# Reading a Helical Interface: A Three-Helix Binder on a Hemerythrin-Like Domain

A histidine stands near the middle of this site, on a target helix, with aromatic residues and prolines close by. Its ring can stack against other rings and can also hydrogen bond, so a binder can meet it in more than one way. The target is a hemerythrin-like domain-containing protein from Pseudomonadota. The binder is a small protein of 93 residues.

Target sequence: MSMMLDKLHQEHINITKLIDVLEKQINSYQENGSINLQLIRDISDYIIHYPDLYHHPKEDLVFELLRHKDKQIEPVINRLLNDHKILYESATSLSRELNRLKDSSNAEILVKQLKNYIALSRSHMDVEEAILFPRAKELLTENDWQQVETGFNYVEDPVFGKVIYKQYENILNSIIDDETG

Starting binder sequence: MTKKSLIEVYEKQKNRLSNKVPLAQKSINKKSPEEKKDAKKEIKQLKKIIKALEELLKSLKKGDDELPKSYKYYIKKYKKAQKEYAEVVWKRR

Here is the predicted structure of the unmutated complex.
Amino acid sequence: MSMMLDKLHQEHINITKLIDVLEKQINSYQENGSINLQLIRDISDYIIHYPDLYHHPKEDLVFELLRHKDKQIEPVINRLLNDHKILYESATSLSRELNRLKDSSNAEILVKQLKNYIALSRSHMDVEEAILFPRAKELLTENDWQQVETGFNYVEDPVFGKVIYKQYENILNSIIDDETG
Amino acid sequence: MTKKSLIEVYEKQKNRLSNKVPLAQKSINKKSPEEKKDAKKEIKQLKKIIKALEELLKSLKKGDDELPKSYKYYIKKYKKAQKEYAEVVWKRR
């Protein structure tokens, strides 16, 4: 029961760390035109491969199960399920812009897209943590949580897990620098 | 109620993955030979997940409101395909 919510919460902590890195890149670009495109490409690659494929589907099932337990929360559930679609579309648009850009000299469209992604992602997770997760903890039964566990793998996070993948080395270094800087 | 929730979620997941395949195929021509090899492996694994979801959904849509006996078999196939996809994507160099 609470173990699944603890995992989802930890995934939100991990995503927030990456969003903080993205925000610092935006600030650097606005202050001095400096932006690390490869770091943003690595974070974008993470986003389209982990949260969308392994985090959101678990939440989708929790929310669909909760919908049948609390009809008054259904409008919030509908918004959050729609947010998962918009977040996927936003991440896809980021990936396309990153593929179009040759260098950092004209990154204004990318920065606007990053701002929109960051704002939506933070607002989305805030509502989940403040409203949906507490309600799910209260109303979902052990059988409901077992259905979520049965339906989805635990897949270890490729950045924050025990295995360090070389393709995400820049992300890890950026997070370490932030925590010490 | 549970069965309906599962169908809804796995349909969304199938749609997400189906949208990724054309995007991956479109970008493949501009990649190096090693990157093309990795991209082809990723696309193959995406298609395996999609096929496993199609079979899972077909099983779920049969019969009454109860989960079919075959659900455990098909969910195991889907979960295996998802794990293999993660290995292909994150163990590439």

The histidine is H49 of the target. In the starting model, four binder residues reach it: E42 from the second helix, and Y85, V89 and W90 from the third. The binder's first helix runs along a different strip, past target residues L53, P57, D60, L61 and E64. The far end of the third helix meets the target segment from E149 to N153.

Both the structures and the verdicts on binding given here come from computation, not from experiment, and whether any of these designs really binds is unknown. Each design carries one change and is compared with the reference, the best design so far. The starting binder is the first reference.

## The first helix beside L53 and P57

The first change is Q to K at position 13, in the middle of the binder's first helix. Its predicted effect on binding is strongly negative. In the reference, the Q13 side chain hydrogen bonds to the backbone of target L53 and rests against target P57. The model does not place K13 reliably, so its new contacts cannot be described. A plausible reason for the drop is that a neutral amide, able to both donate and accept hydrogen bonds, is replaced by a charged amine that can only donate. The starting binder remains the reference.

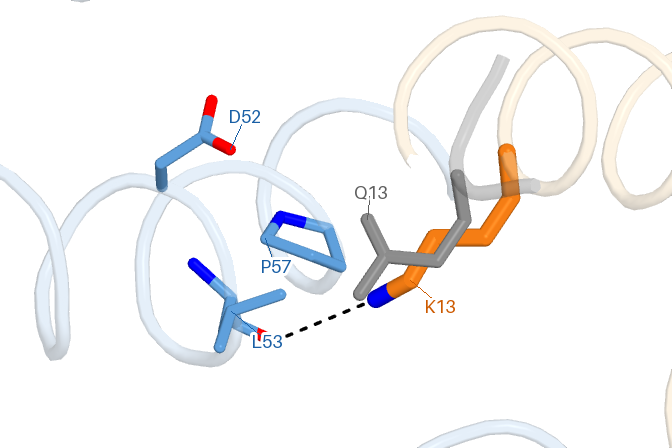
Close-up of Q to K at position 13, with the old side chain in gray, the new one in orange and target residues D52, L53 and P57 in blue. These views use one predicted model apiece and draw its polar contacts as dashes; the discussion ignores those that don't recur across predictions.

## The third helix, from E149 to Y168

Consider K to Y at position 79, on the binder's third helix, which is predicted to worsen binding. K79 uses its side chain to hydrogen bond to the backbone of target E149 and T150, while its own backbone bonds to target N153. Y79 keeps the backbone bond and still lies against target F152 and N153, but both side-chain hydrogen bonds are gone, along with the contact to T150. Nearby, binder I75 also loses its contact with T150. The likely cost is the loss of a long, charged side chain that could reach the target's backbone. The reference is unchanged.

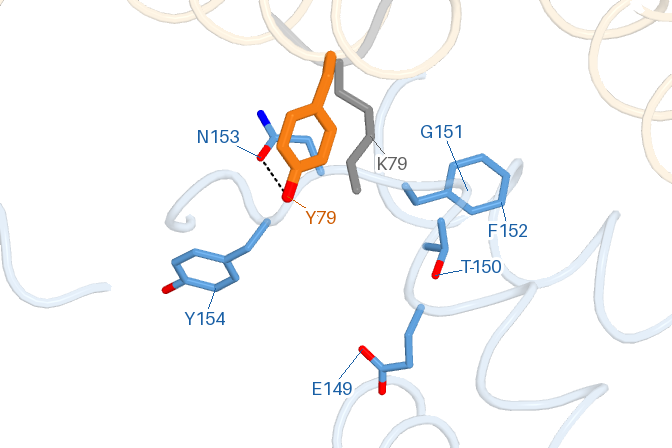
Close-up of K to Y at position 79, with target residues E149, T150, G151, F152, N153 and Y154.

Here is the binder carrying W to F at position 90, near the end of the third helix, and it is predicted to match the reference. W90 is the broadest contact in the interface. It touches target H49, Y50, Y54, V155, P158, Y165 and Y168, and hydrogen bonds to Y168. F90 keeps H49, Y50, Y54, P158 and Y168, but loses V155, Y165 and the hydrogen bond. The aromatic ring that remains may be enough to hold this largely aromatic surface. The starting binder stays in place as the reference.

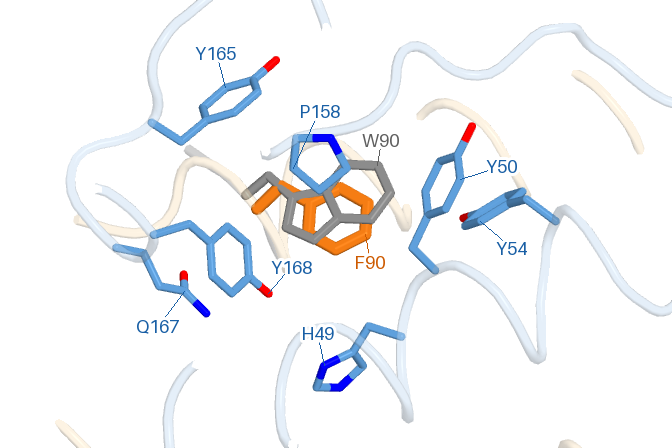
Close-up of W to F at position 90, with target residues H49, Y50, Y54, P158, Y165, Q167 and Y168.

## The first helix, from L53 to E64

L to Y at position 17, compared with the reference, is predicted to enhance affinity for the target. This residue sits one helical turn beyond Q13, and both the old and the new side chain lie against target L53. Tyrosine offers a larger, aromatic surface there, which may explain part of the gain. The neighbors shift too. Binder R16 now hydrogen bonds to the backbone of target D52 and touches Y88, and binder K20 reaches H49. In exchange, E8 and V9 lose contact with E64, and Y10 loses F152. The design with Y17 becomes the new reference, and later changes are built on it.

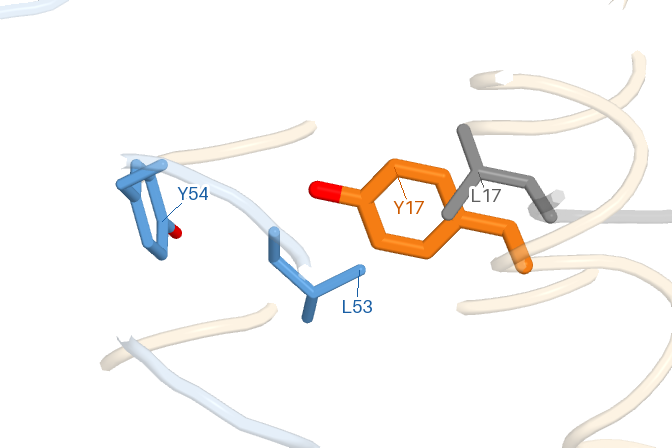
Close-up of L to Y at position 17, with target residues L53 and Y54.

Next comes K to R at position 12, on the same helix. Judged honestly, this mutant looks like a wash in the predictions. In the reference, K12 lies near target D60 and L81 without a firm hold on either. R12 forms a salt bridge with target E64 and rests against L81, but it also comes near target R67, which carries the same positive charge. Attraction to E64 and repulsion from R67 may roughly cancel. Contacts elsewhere come and go, including a lost salt bridge between binder R92 and target D45. The Y17 design remains the reference.

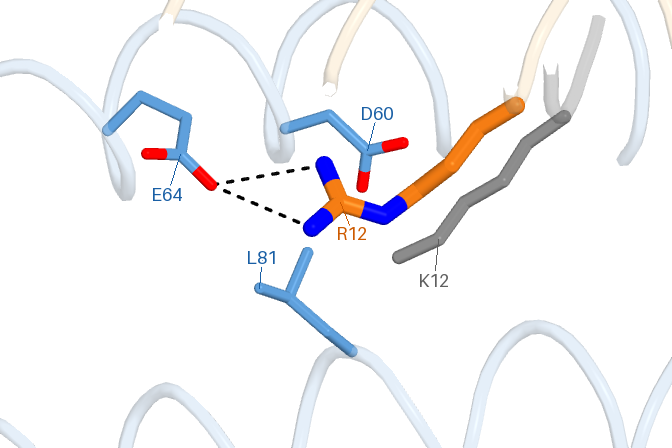
Close-up of K to R at position 12, with target residues D60, E64 and L81.

## Around Y54, E64 and H49

Position 82, on the third helix, changes from Q to H. The predicted effect on binding is strongly negative. In the reference, Q82 lies against target Y54 and hydrogen bonds to target N153. H82 still touches Y54, and its backbone gains a hydrogen bond there, but the link to N153 is lost. Losing that polar contact may contribute. Even so, the modelled contacts do not fully account for so large a drop, especially as binder R16 gains a salt bridge with target D52. The reference keeps Q82.

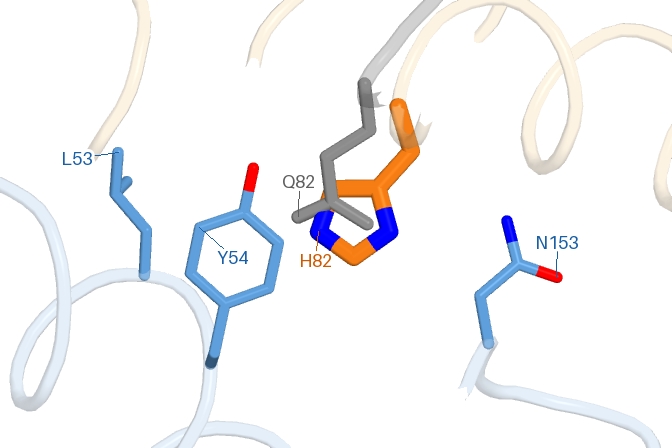
Close-up of Q to H at position 82, with target residues L53, Y54 and N153.

Consider E to R at position 8, near the start of the first helix, which is predicted to leave binding about the same. E8 sits close to target E64, and two negative charges in such proximity should repel. R8 turns that clash into a salt bridge, yet it also brings a positive charge near target R67. As with R12, one charge pairing may be offset by another. The change is not carried forward.

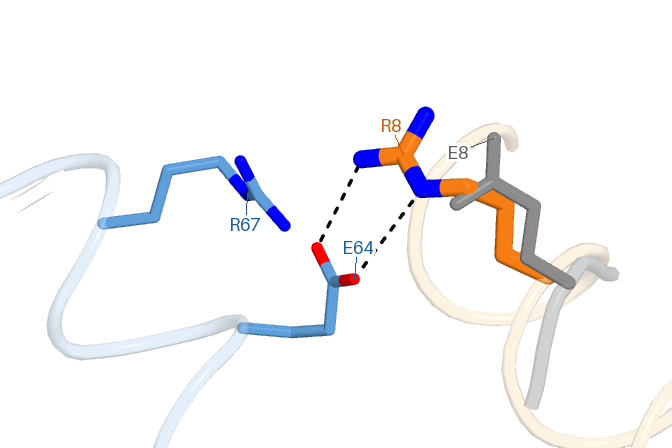
Close-up of E to R at position 8, with target residues E64 and R67.

Here is the binder carrying Y to V at position 85, on the third helix, and it is predicted to match the reference. Y85 both touches target H49 and hydrogen bonds to it. V85 is too short to keep any lasting contact with the target, and it has no polar group to offer. However, binder W90 now lies against H49 and Y54, which may make up for the loss. The reference still carries Y85.

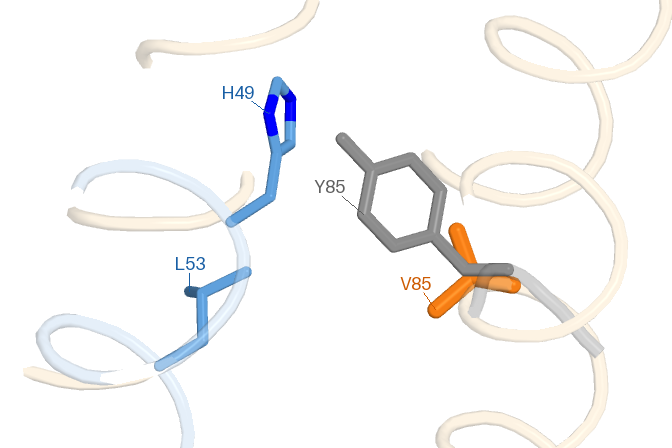
Close-up of Y to V at position 85, with target residues H49 and L53.

E to F at position 8, compared with the reference, is predicted to preserve affinity for the target. Where E8 only brings its charge close to target E64, F8 lies against both E64 and L81. The ring removes the repulsion and adds contact area, but part of that area faces a charged residue, which an aromatic side chain does little to satisfy. This may be why the extra contact brings no predicted gain. E8 stays in the reference.

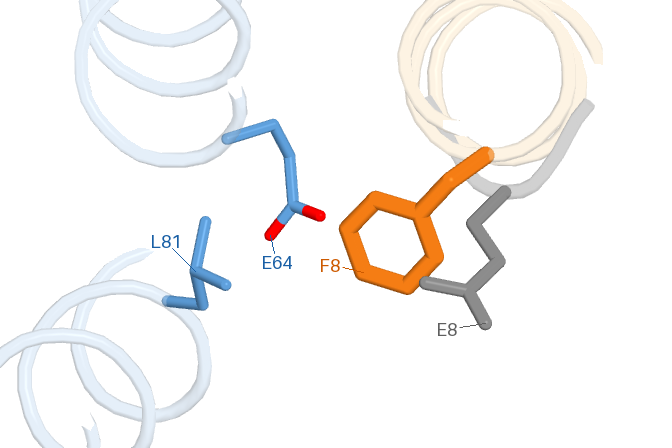
Close-up of E to F at position 8, with target residues E64 and L81.

## The tail, and the first helix again

The last residue of the binder, in the loop after the third helix, changes from R to E at position 93. Judged honestly, this mutant also looks like a wash in the predictions. R93 has no lasting contact with the target, and E93 only comes near target K166 without settling against it. Reversing a charge probably matters little where the side chain is hardly engaged. Small shifts occur elsewhere, such as W90 gaining H49 while K20 loses it. The reference is unchanged.

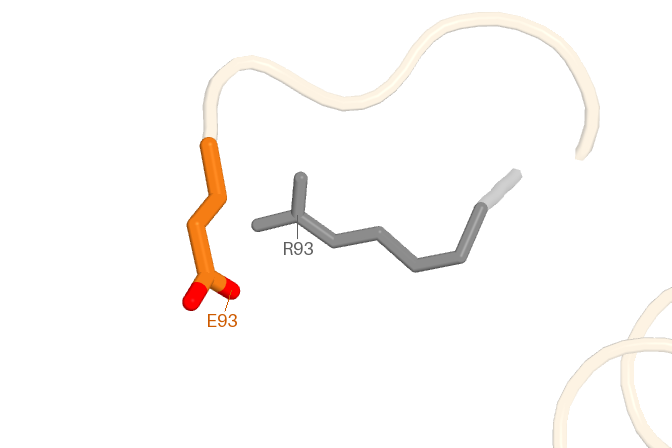
Close-up of R to E at position 93, with the old binder laid onto the new pose and no target residue close enough to be drawn.

Position 13 now changes from Q to H. The predicted effect on binding is strongly negative. H13 still rests against target P57, but the side-chain hydrogen bond to the backbone of L53 is gone. Histidine is polar and can hydrogen bond in principle, yet it makes no such bond here. The loss of that bond is the likeliest reason for the drop, and it appears even though binder S5 gains a hydrogen bond to target H68 and V9 regains E64. Q13 remains in the reference.

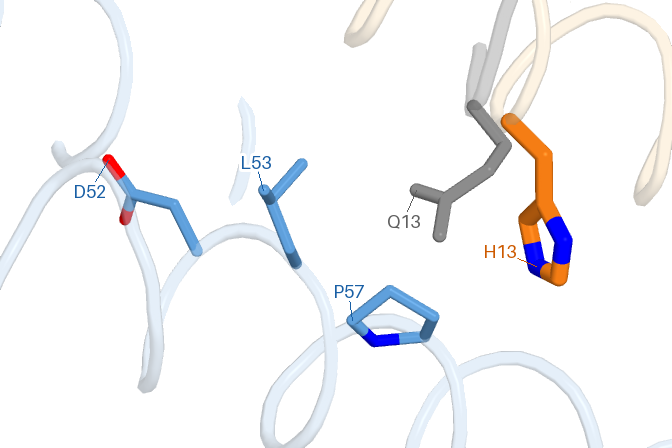
Close-up of Q to H at position 13, with target residues D52, L53 and P57.

## The aromatic patch and its borders

Consider W to Y at position 90, which is predicted to leave binding about the same. In the current reference, W90 lies against target Y50, V155, P158, Y165 and Y168. Y90 gives up Y50 and V155 but keeps the other three and adds H49. Its side chain hydrogen bonds to the backbone of H49, and its own backbone bonds to target Q167. A smaller ring with a polar group may trade contact area for hydrogen bonding at little net cost. The reference retains W90.

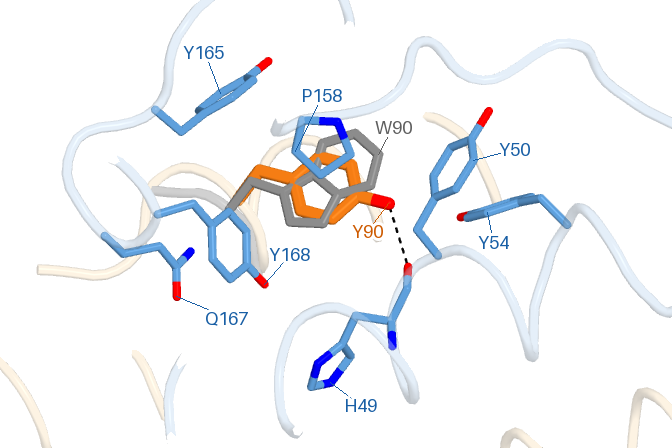
Close-up of W to Y at position 90, with target residues H49, Y50, Y54, P158, Y165, Q167 and Y168.

Here is the binder carrying K to L at position 20, toward the end of the first helix, and it is predicted to match the reference. The K20 side chain hydrogen bonds to the backbone of target I48 and touches H49 and L53. L20 keeps only L53, a greasy neighbor that suits it. That match may help offset the lost hydrogen bond, as may new backbone bonds from binder V89 and W90 to target Q167. K20 stays.

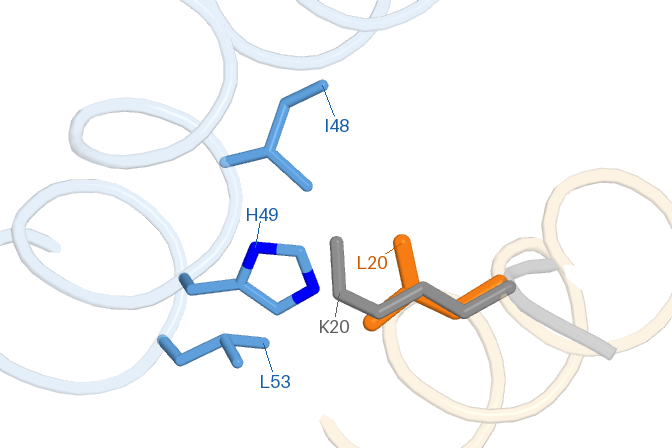
Close-up of K to L at position 20, with target residues I48, H49 and L53.

K to Q at position 83, on the third helix, compared with the reference, is predicted to preserve affinity for the target. K83 rests against target N153. Q83 hovers near N153, Y154 and V155 without a firm contact. Both side chains are flexible and polar, so the swap may simply be a mild one at the border of the interface. Nearby, binder Q82 comes to lie against N153, while W90 loses V155. The reference does not change.

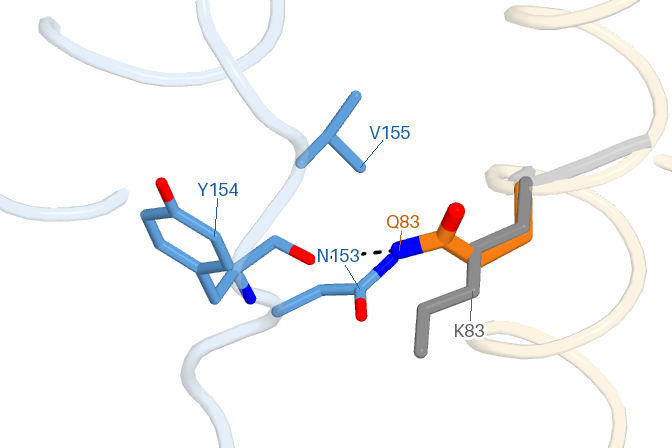
Close-up of K to Q at position 83, with target residues N153, Y154 and V155.

One turn further along the third helix, position 87 changes from E to Q. Judged honestly, this mutant looks like a wash in the predictions. E87 lies near target Y165 with only a slight contact, and Q87 has no lasting contact at all. Removing a negative charge probably costs little when that charge has no firm partner. Binder R92 loses its salt bridge with target D45, but V89 gains a backbone bond to Q167. E87 is kept.

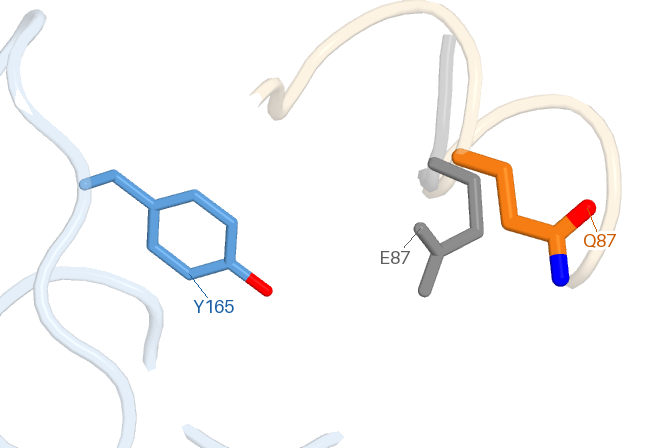
Close-up of E to Q at position 87, with target residue Y165.

Position 82 changes again, this time from Q to F. The predicted effect on binding is strongly negative. F82 lies against target Y54 and adds V155, so greasy contact increases, but the hydrogen bond to N153 is lost. H82 also lost that bond. Yet the W to Y change at position 90 lost it as well, with no predicted penalty, so it cannot be the whole story. Both replacements at position 82 put a ring where a slim amide had been, and the ring may simply fit poorly. Q82 remains.

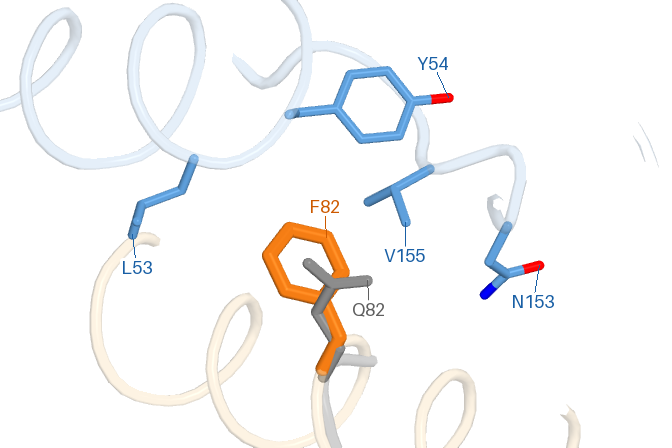
Close-up of Q to F at position 82, with target residues L53, Y54, N153 and V155.

## The ends of the two long helices

Consider S to I at position 5, near the start of the first helix, which is predicted to leave binding about the same. S5 touches target E64, and I5 touches both E64 and H68. The larger side chain gains contact, but it is greasy and its neighbors here are polar, so the added area may be worth little. Other contacts slip as well. V9 loses D60, R16 loses its bond to the backbone of D52, and K20 loses H49. S5 is kept.

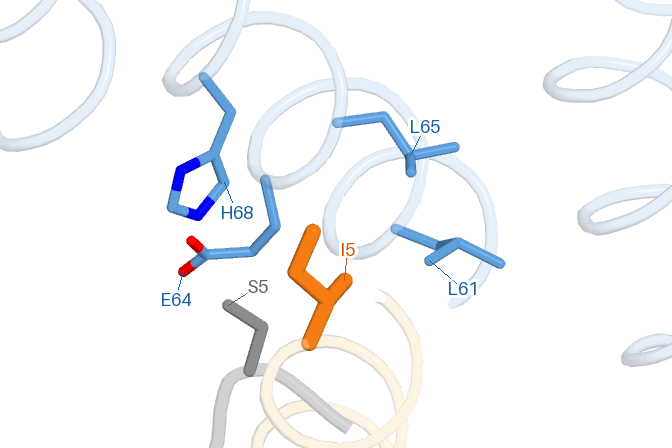
Close-up of S to I at position 5, with target residues L61, E64, L65 and H68.

Here is the binder carrying K to R at position 79, and it is predicted to outperform the reference. R79 keeps a side-chain hydrogen bond to the backbone of target T150 and still lies against N153. It gives up the bond to E149, the backbone bond to N153, and contact with G151 and F152. Keeping a long, positively charged side chain that reaches T150 may help, but local contacts become fewer, so they do not explain the gain. Elsewhere, Y10 touches F152, K12 forms a salt bridge with E64, and E87 hydrogen bonds to Y165. This design becomes the new reference.

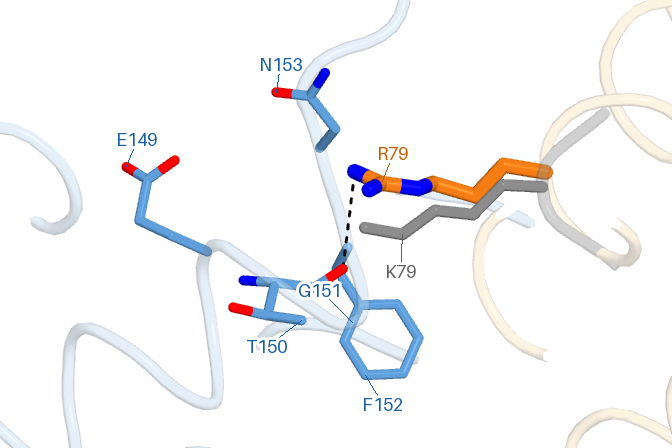
Close-up of K to R at position 79, with target residues E149, T150, G151, F152 and N153.

## What this target wants from a binder

The overall best design carries two changes from the start, L to Y at position 17 and K to R at position 79. It is predicted to bind far better than the starting binder.

Final binder sequence: MTKKSLIEVYEKQKNRYSNKVPLAQKSINKKSPEEKKDAKKEIKQLKKIIKALEELLKSLKKGDDELPKSYKYYIKKYRKAQKEYAEVVWKRR

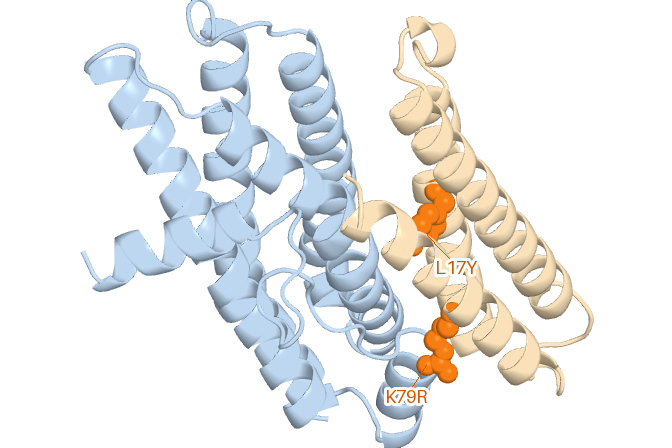
The whole final complex, with the target in pale blue, the binder in pale orange and the side chains that differ from the start, Y17 and R79, as orange spheres.

The predictions favor keeping glutamine at two positions. At 13, its side chain holds the backbone of target L53 beside P57, and both lysine and histidine are costly. At 82, beside target Y54, histidine and phenylalanine are equally unwelcome. The reason there is less certain, because the final model keeps Q82 against Y54 without its bond to N153.

Two positions reward adjustment. At 17, against L53, a large aromatic side chain is favored over leucine. At 79, near T150 and N153, a long, positively charged side chain is favored. Arginine is predicted to be better than lysine, and tyrosine worse than lysine, though the contacts do not show why arginine wins.

Position 90 needs an aromatic residue as far as these designs can tell, since only tryptophan, phenylalanine and tyrosine are compared, and all three are predicted to perform alike against the patch around P158 and Y168.

Elsewhere the predictions are tolerant. Positions 5, 8, 12, 20, 83, 85, 87 and 93 accept the changes tried with little effect, even where a salt bridge appears or a hydrogen bond vanishes. A new contact is therefore not a promise of tighter binding. Near E64, an added positive charge also meets R67, which may be why it brings no predicted gain.

The advice that follows is to protect both glutamines, keep an aromatic residue at 90, place tyrosine at 17 and arginine at 79, and avoid trading a well-placed polar side chain for bulk or charge alone.